Reading mutations in a minibinder against an MmcQ/YjbR family protein

The target is an MmcQ/YjbR family DNA-binding protein from an unclassified Mumia, possibly just one domain of it.

Target sequence: MAVIDDVRSLGSELERSYEVYVRGRLKFRVKQIVYVAFSLDERVMGFGFPKEERAGLVASAPNTFHLPSESDMRFSWVHADLAALDPREARELVVDAWRMVVPQKVSRAYDLIHPHGPG

The starting binder has 92 residues: GPFKGLAAKLLKKANPDTFDNERLVKVYNEFRKNGFSEEESLEGVKYVMIVMLKRIYKEWGGKYLPQYKDAIEELKEMSVEEFKEKYEELVQ

A model of the two together, with the target as the first chain:
């Protein structure tokens, strides 16, 4: 069972990443791009994910993963219930979302430092 | 014209790796300093932001970075009023 504190530190520790609060909601950004965002009650994590693959992800674990609202379907985005993830799964989702907002060289450098993932 | 000329000058100096919110605030201020209205200056910031996101998308990985493409497409559809609301920190 994951909680926001299992992933919170990644928002500032991942290269080029920073944290912001927007109307009380924590978000992780690179440049102007939000790649992870949390619901106000901190129970739901939104994260960047390819549009082509998200229906499959939701189908694989429909109690865990959910499509975004209709208005957000245009974005490369998925929601997860944190309580349905273990902490390592949650950290892997954050790192994978971050990989999609940084140069490929930065993503590869992370792999050299973390050959077994985010822990 | 003078709008496109100023935008081109600002973009010539821009570096995708260092281009941040502070630089975008400076873009807004440069348009205002050069006699452009608030609405024109917001259009200038939006235009510069779109070009910079396109450069980042191309230089950092293209198809592996779909959220930059999503943001570019959203910005192109955005009115000046919607842009001002969403990016109010850039016009201070």
């Amino acid at each position: 069972m994951a909680v926001i504190d299992d992933v919170r530190s990644l928002g500032s520790e991942l290269e080029r990443s920073y944290e912001v609060y927007v109307r009380g909601r924590l978000k992780f950004r690179v440049k102007q791009i939000v790649y992870v965002a949390f619901s106000l009650d901190e129970r739901v994590m939104g994260f960047g994910f390819p549009k082509e693959e998200r229906a499959g992800l939701v189908a694989s674990a429909p109690n865990t993963f959910h499509l975004p609202s209709e208005s957000d379907m245009r974005f490369s985005w998925v929601h997860a219930d944190l309580a349905a993830l273990d902490p390592r799964e949650a950290r892997e989702l954050v790192v994978d979302a971050w990989r999609m907002v940084v140069p490929q060289k930065v993503s590869r450098a992370y792999d050299l430092i973390h050959p077994h993932g985010p822990g | 014209g003078p709008f496109k000329g100023l935008a081109a000058k600002l973009l010539k100096k821009a570096n995708p790796d260092t281009f941040d919110n502070e630089r975008l605030v400076k873009v807004y201020n440069e348009f205002r300093k050069n006699g452009f209205s608030e609405e024109e200056s917001l259009e200038g910031v939006k235009y510069v932001m779109i070009v910079m996101l396109k450069r980042i998308y191309k230089e950092w990985g293209g198809k592996y970075l779909p959220q930059y493409k999503d943001a570019i497409e959203e910005l192109k559809e955005m009115s000046v009023e919607e842009f001002k609301e969403k990016y109010e920190e850039l016009v201070q």

The site spans the target's K31/Q32 loop and adjoining strand, the loop from R74 to S76, and the stretch from M100 to Q104, with R16 and K51 adding positive charge. All structures and binding outcomes here are predictions, with no affinity measurements behind them. Mutations are always in the binder, and each variant is compared with its parent, the best design so far.

1. Q: Does Y64K leave the target bound more firmly than the starting design does? A: No, about as firmly, by prediction. Loop residue Y64 rests against target Q104, and lysine hydrogen-bonds to that same residue, so an aromatic ring seems unnecessary here. The parent stays.

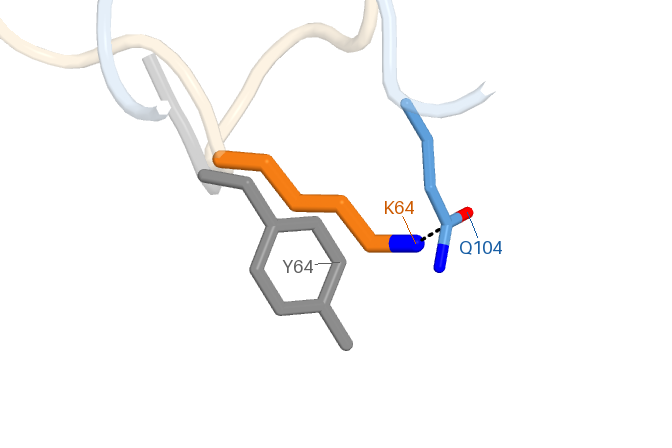
Y64K beside target Q104, with the old side chain gray, the new one orange and target residues blue. Dashes in these pictures mark polar contacts in a single prediction; the text counts only contacts that most of the models share.

2. Q: Would V51I/L65I disrupt predicted binding? A: Yes, severely. Binder position 51, in helix 3, has no stable target contact either way. Loop residue L65 lies against target M100 and V101, whereas isoleucine keeps only V101. A poorer fit there or crowding within the binder could be responsible, and the pair is dropped.

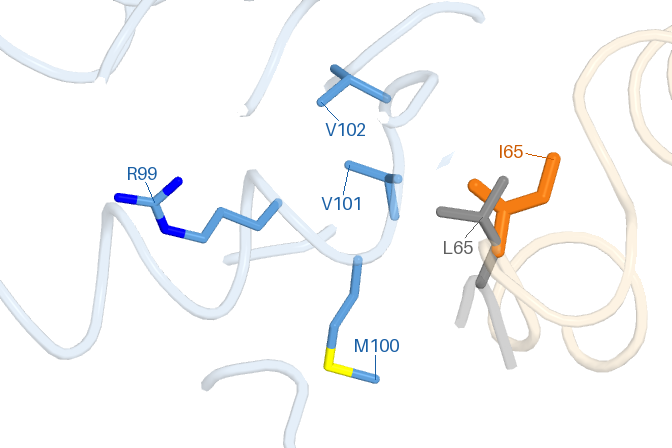
L65I with target R99, M100, V101 and V102.

3. Q: Is F19L/L65F/D70R expected to be a stronger binder than the parent, or a weaker one? A: A far weaker one, with no reliable pose. In the parent, F19's backbone hydrogen-bonds to target K31, while D70 in helix 4 forms a salt bridge with target K51 and hydrogen-bonds to S76. Arginine would put a positive charge near that lysine, a plausible problem, though the other mutations may share the blame. None is kept.

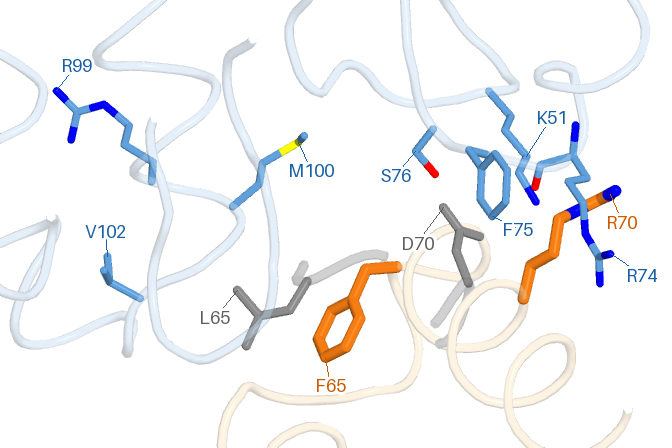
D70R and L65F, laid onto the earlier design's pose, near target K51, F75, S76 and M100.

4. Q: Does L53H/Y64K leave predicted binding intact? A: Yes, and it improves it. L53 in helix 3 has no lasting target contact, but histidine reaches target Q32, a polar partner suited to its polar ring. K64 still lies against target Q104. Since Y64K alone changes little, H53 is the likely source of the gain. This variant becomes the parent.

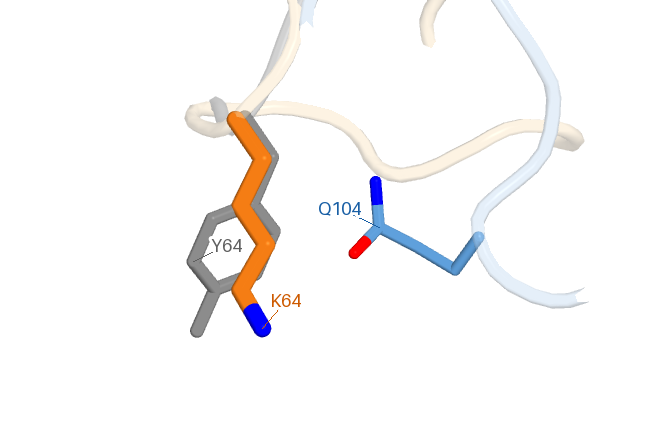
Y64K next to target Q104.

5. Q: Does D17Y make this a weaker binder? A: Yes, it is predicted to be much weaker. Loop residue D17 forms a salt bridge with target R16 and a backbone hydrogen bond to K31. Uncharged tyrosine keeps neither, the pose shifts, and binder W60 loses target K31 and V101. The aspartate appears to help hold the binder in place, and it stays.

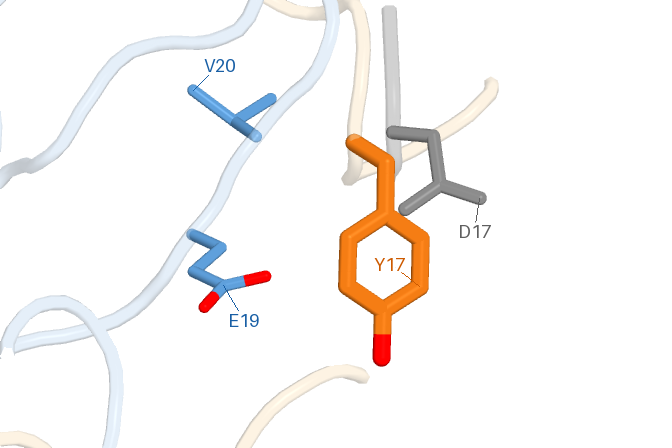
D17Y near target E19 and V20, with the old binder laid onto the new pose.

6. Q: True or false: L65N would cost some predicted binding. A: True, it weakens in the model. Asparagine still touches target M100 and adds hydrogen bonds to the backbone of M100 and V102, but gives up V101. Burying an amide means stripping away its water, and the new bonds probably do not repay that cost on this greasy patch. L65 stays.

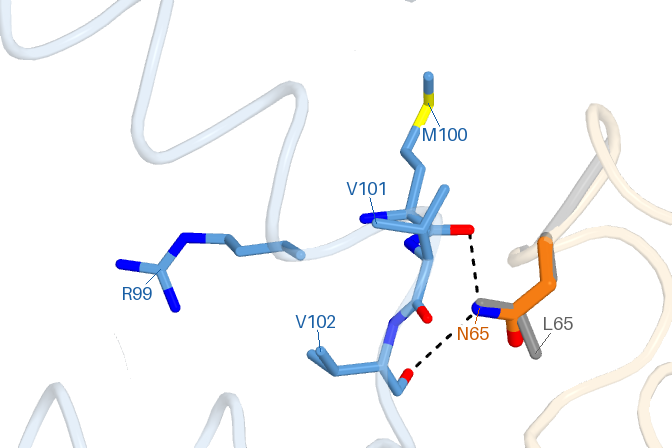
L65N with target R99, M100, V101 and V102.

7. Q: Is the target held more firmly with W60K/G61Q? A: No, far less firmly in the model. W60 in helix 3 spreads across target K31, V101, V102 and P103, and neighboring G61 only grazes Q104. Neither replacement keeps a stable contact, and binder D17 loses its salt bridge too. Losing the broad ring is a likely cause, although replacing glycine could also strain the loop. Both are discarded.

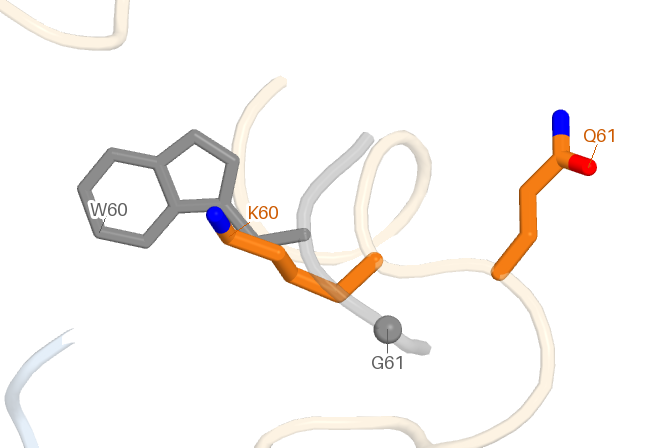
W60K/G61Q, with the old binder laid onto the new pose and no target residue close enough to draw.

8. Q: Would K64I disrupt binding? A: Yes, the predicted loss is large, and no dependable pose emerges. Lysine and tyrosine both reach target Q104 from here, and both are long with polar tips. Isoleucine is shorter, nonpolar and branched next to the backbone, so it may suit neither that partner nor the loop's shape. K64 remains.

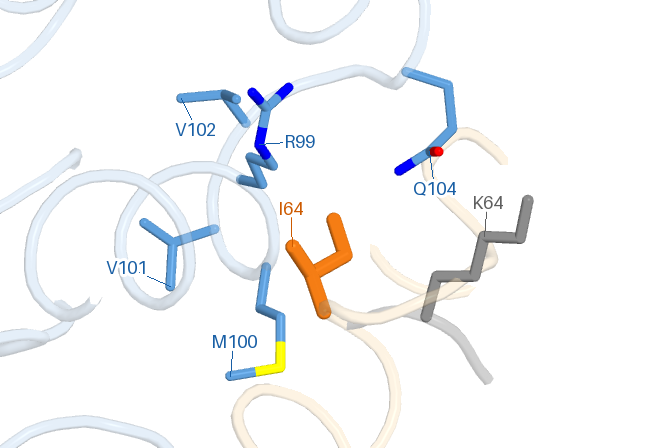
K64I, laid onto the earlier design's pose, near target M100, V101, V102 and Q104.

9. Q: Which better describes H53T/Q67W/E74Y, a stronger or a weaker predicted binder? A: A weaker one. Threonine loses H53's contact with target Q32. In helix 4, W67 spreads over target Y35, G48, F49, S76, M100 and V101, but lacks glutamine's hydrogen bond to the V34 backbone. Y74 keeps target F75 and adds R74. The wider contact may not make up for what is lost, though the three effects cannot be separated. The parent stands.

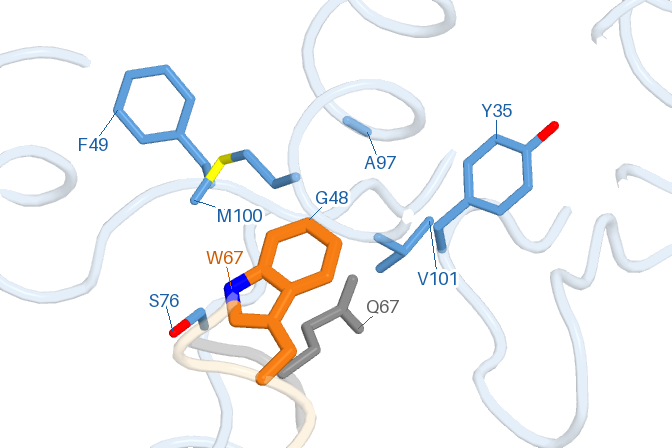
Q67W among target Y35, G48, F49, S76, M100 and V101.

10. Q: Does D17W leave binding intact? A: No, it is predicted to impair it badly. Tryptophan finds target P103 but forfeits the R16 salt bridge and the backbone bond to K31. As with tyrosine, binder W60 loses target K31 and V101. Both results suggest that aromatic bulk cannot replace a small acid here, so D17 stays.

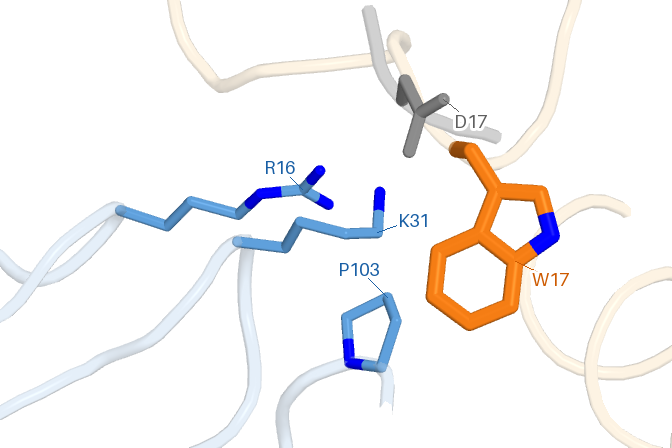
D17W with target R16, K31 and P103.

11. Q: Might P16W/W60N/E74I weaken binding? A: Yes, greatly, by prediction, and the complex cannot be placed with confidence. In the parent, loop residue P16 bonds through its backbone to target K31, and E74 lies against target F75. Asparagine is too small to cover W60's patch, which fits the earlier W60K/G61Q result, but W60 is not changed alone in either variant. Nothing carries forward.

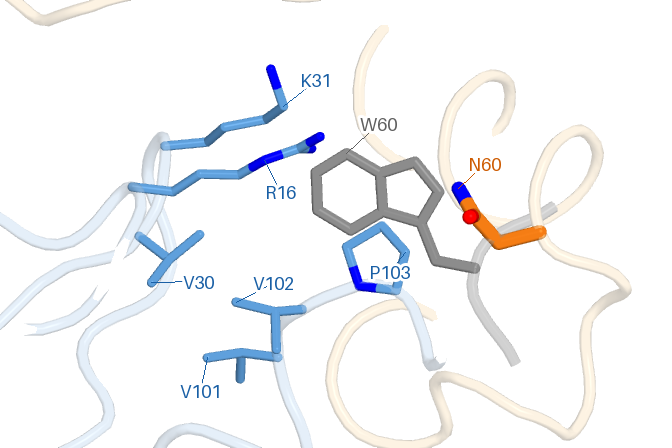
W60N near target R16, V30, K31, V101, V102 and P103.

12. Q: True or false: N15S/K46R/K63P would cost some binding. A: False; it is predicted to gain. None of these positions holds a stable target contact before or after: 15 and 63 are in loops, and 46 is in helix 3. Elsewhere, binder L90 gains target Q32, while Y68 stops resting on target V101. Proline might stiffen its loop, but the contacts do not explain the gain. All three enter the new parent.

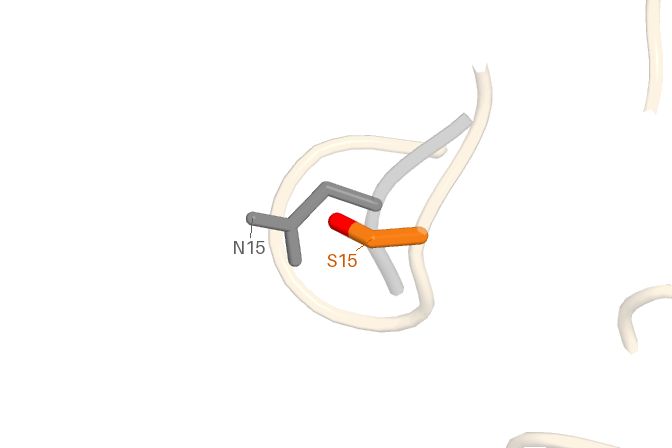
N15S, with no target residue close enough to draw.

13. Q: Does L65V grip the target more firmly than the parent? A: No, the modelled grip is about equal. Valine keeps target M100 and loses V101, which binder Y68 now covers and hydrogen-bonds to through the target's backbone. Unlike asparagine, valine keeps the position nonpolar, which may be why it is tolerated. The parent keeps L65.

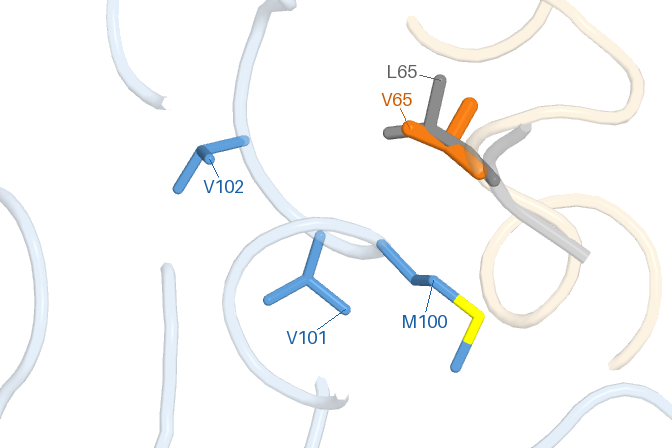
L65V with target M100, V101 and V102.

14. Q: Would E74M disrupt binding? A: No, it enhances predicted binding. Both side chains reach from helix 4 to target F75, but methionine offers that ring a flexible, nonpolar partner in place of a charged one, probably a better match. Farther away, binder E89 gains target V22 and F19's backbone bonds to target Q32. This variant becomes the parent.

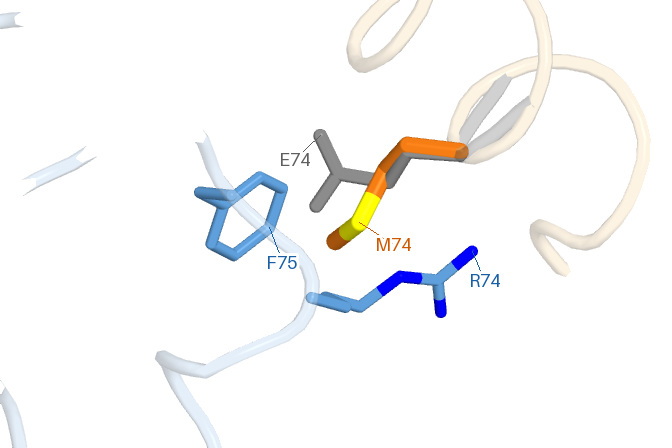
E74M beside target R74 and F75.

15. Q: Is H53F/P66H a stronger binder or a weaker one? A: A weaker one, as computed. F53 keeps target Q32 and adds I33, but lacks histidine's polar nitrogens. At the start of helix 4, H66 keeps target M100 and trades S76 for P50. Binder Q67 also loses its bond to the target's V34 backbone, perhaps because proline helped position it. Either mutation could be responsible, and neither is kept.

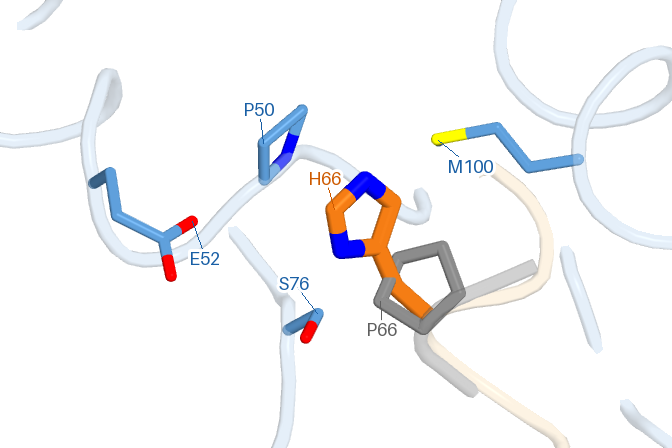
P66H with target P50, E52, S76 and M100.

16. Q: Does L24Y/E77G/L90M leave binding intact? A: No, predicted binding falls sharply. Y24 in helix 2 presses on target Q32, which leucine only brushes, and M90 in helix 5 keeps that same partner. Binder F19 and M49 lose Q32, possibly through crowding. Glycine removes E77's salt bridge with target R74 and may loosen helix 4. With no single cause isolated, the parent stays.

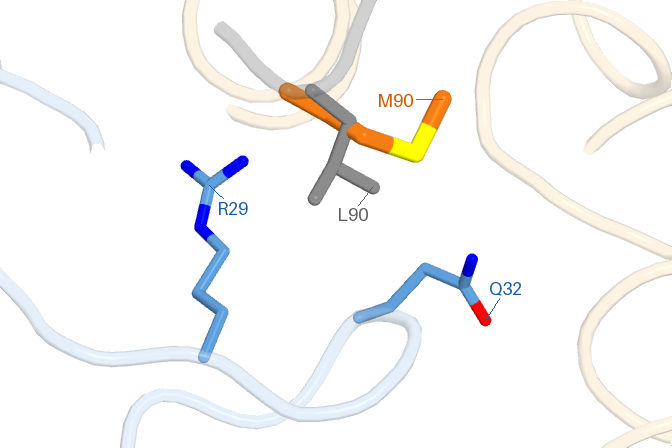
L90M beside target R29 and Q32.

17. Q: Does E89Y make this a weaker binder? A: Yes, far weaker in the prediction. From helix 5, E89 touches target V22, forms a salt bridge with K27 and bonds through its backbone to R29. Tyrosine keeps none of these, and binder M49 and L90 lose target Q32. The acid seems to secure this edge of the interface, and it is retained.

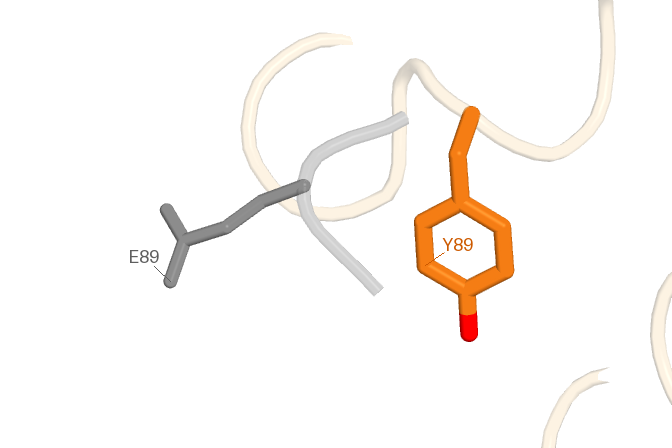
E89Y, with the old binder laid onto the new pose and no target residue close enough to draw.

The best design is variant 14, carrying N15S/K46R/L53H/K63P/Y64K/E74M. It is predicted to bind far better than the start, with a confidently modelled interface.

Final sequence: GPFKGLAAKLLKKASPDTFDNERLVKVYNEFRKNGFSEEESLEGVRYVMIVMHKRIYKEWGGPKLPQYKDAIEMLKEMSVEEFKEKYEELVQ

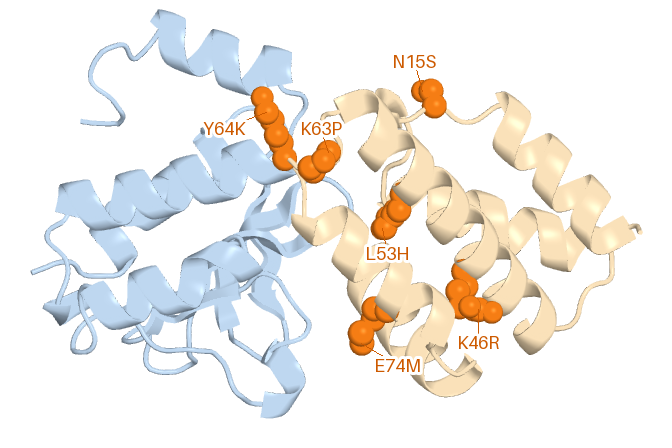
The final complex, with the target pale blue, the binder pale orange and side chains that differ from the start as orange spheres.

The predictions favor a binder that meets this target's positive charges with acids. Binder D17 and E89, facing target R16 and K27, have the clearest support. Binder D70 and E77 pair with target K51 and R74, but are only changed alongside other residues.

Nonpolar patches appear to want nonpolar partners: a broad W60 over target V101 to P103, leucine or valine at 65 against target M100, and methionine at 74 against target F75. Polar spots favor H53 beside target Q32, Q67 at the target's V34 backbone, and lysine or tyrosine at 64 beside target Q104.

The predictions argue against aromatic replacements at 17 or 89, isoleucine at 64 and asparagine at 65. They also caution against shrinking W60 or assuming that a bulkier side chain with more contacts will improve predicted binding.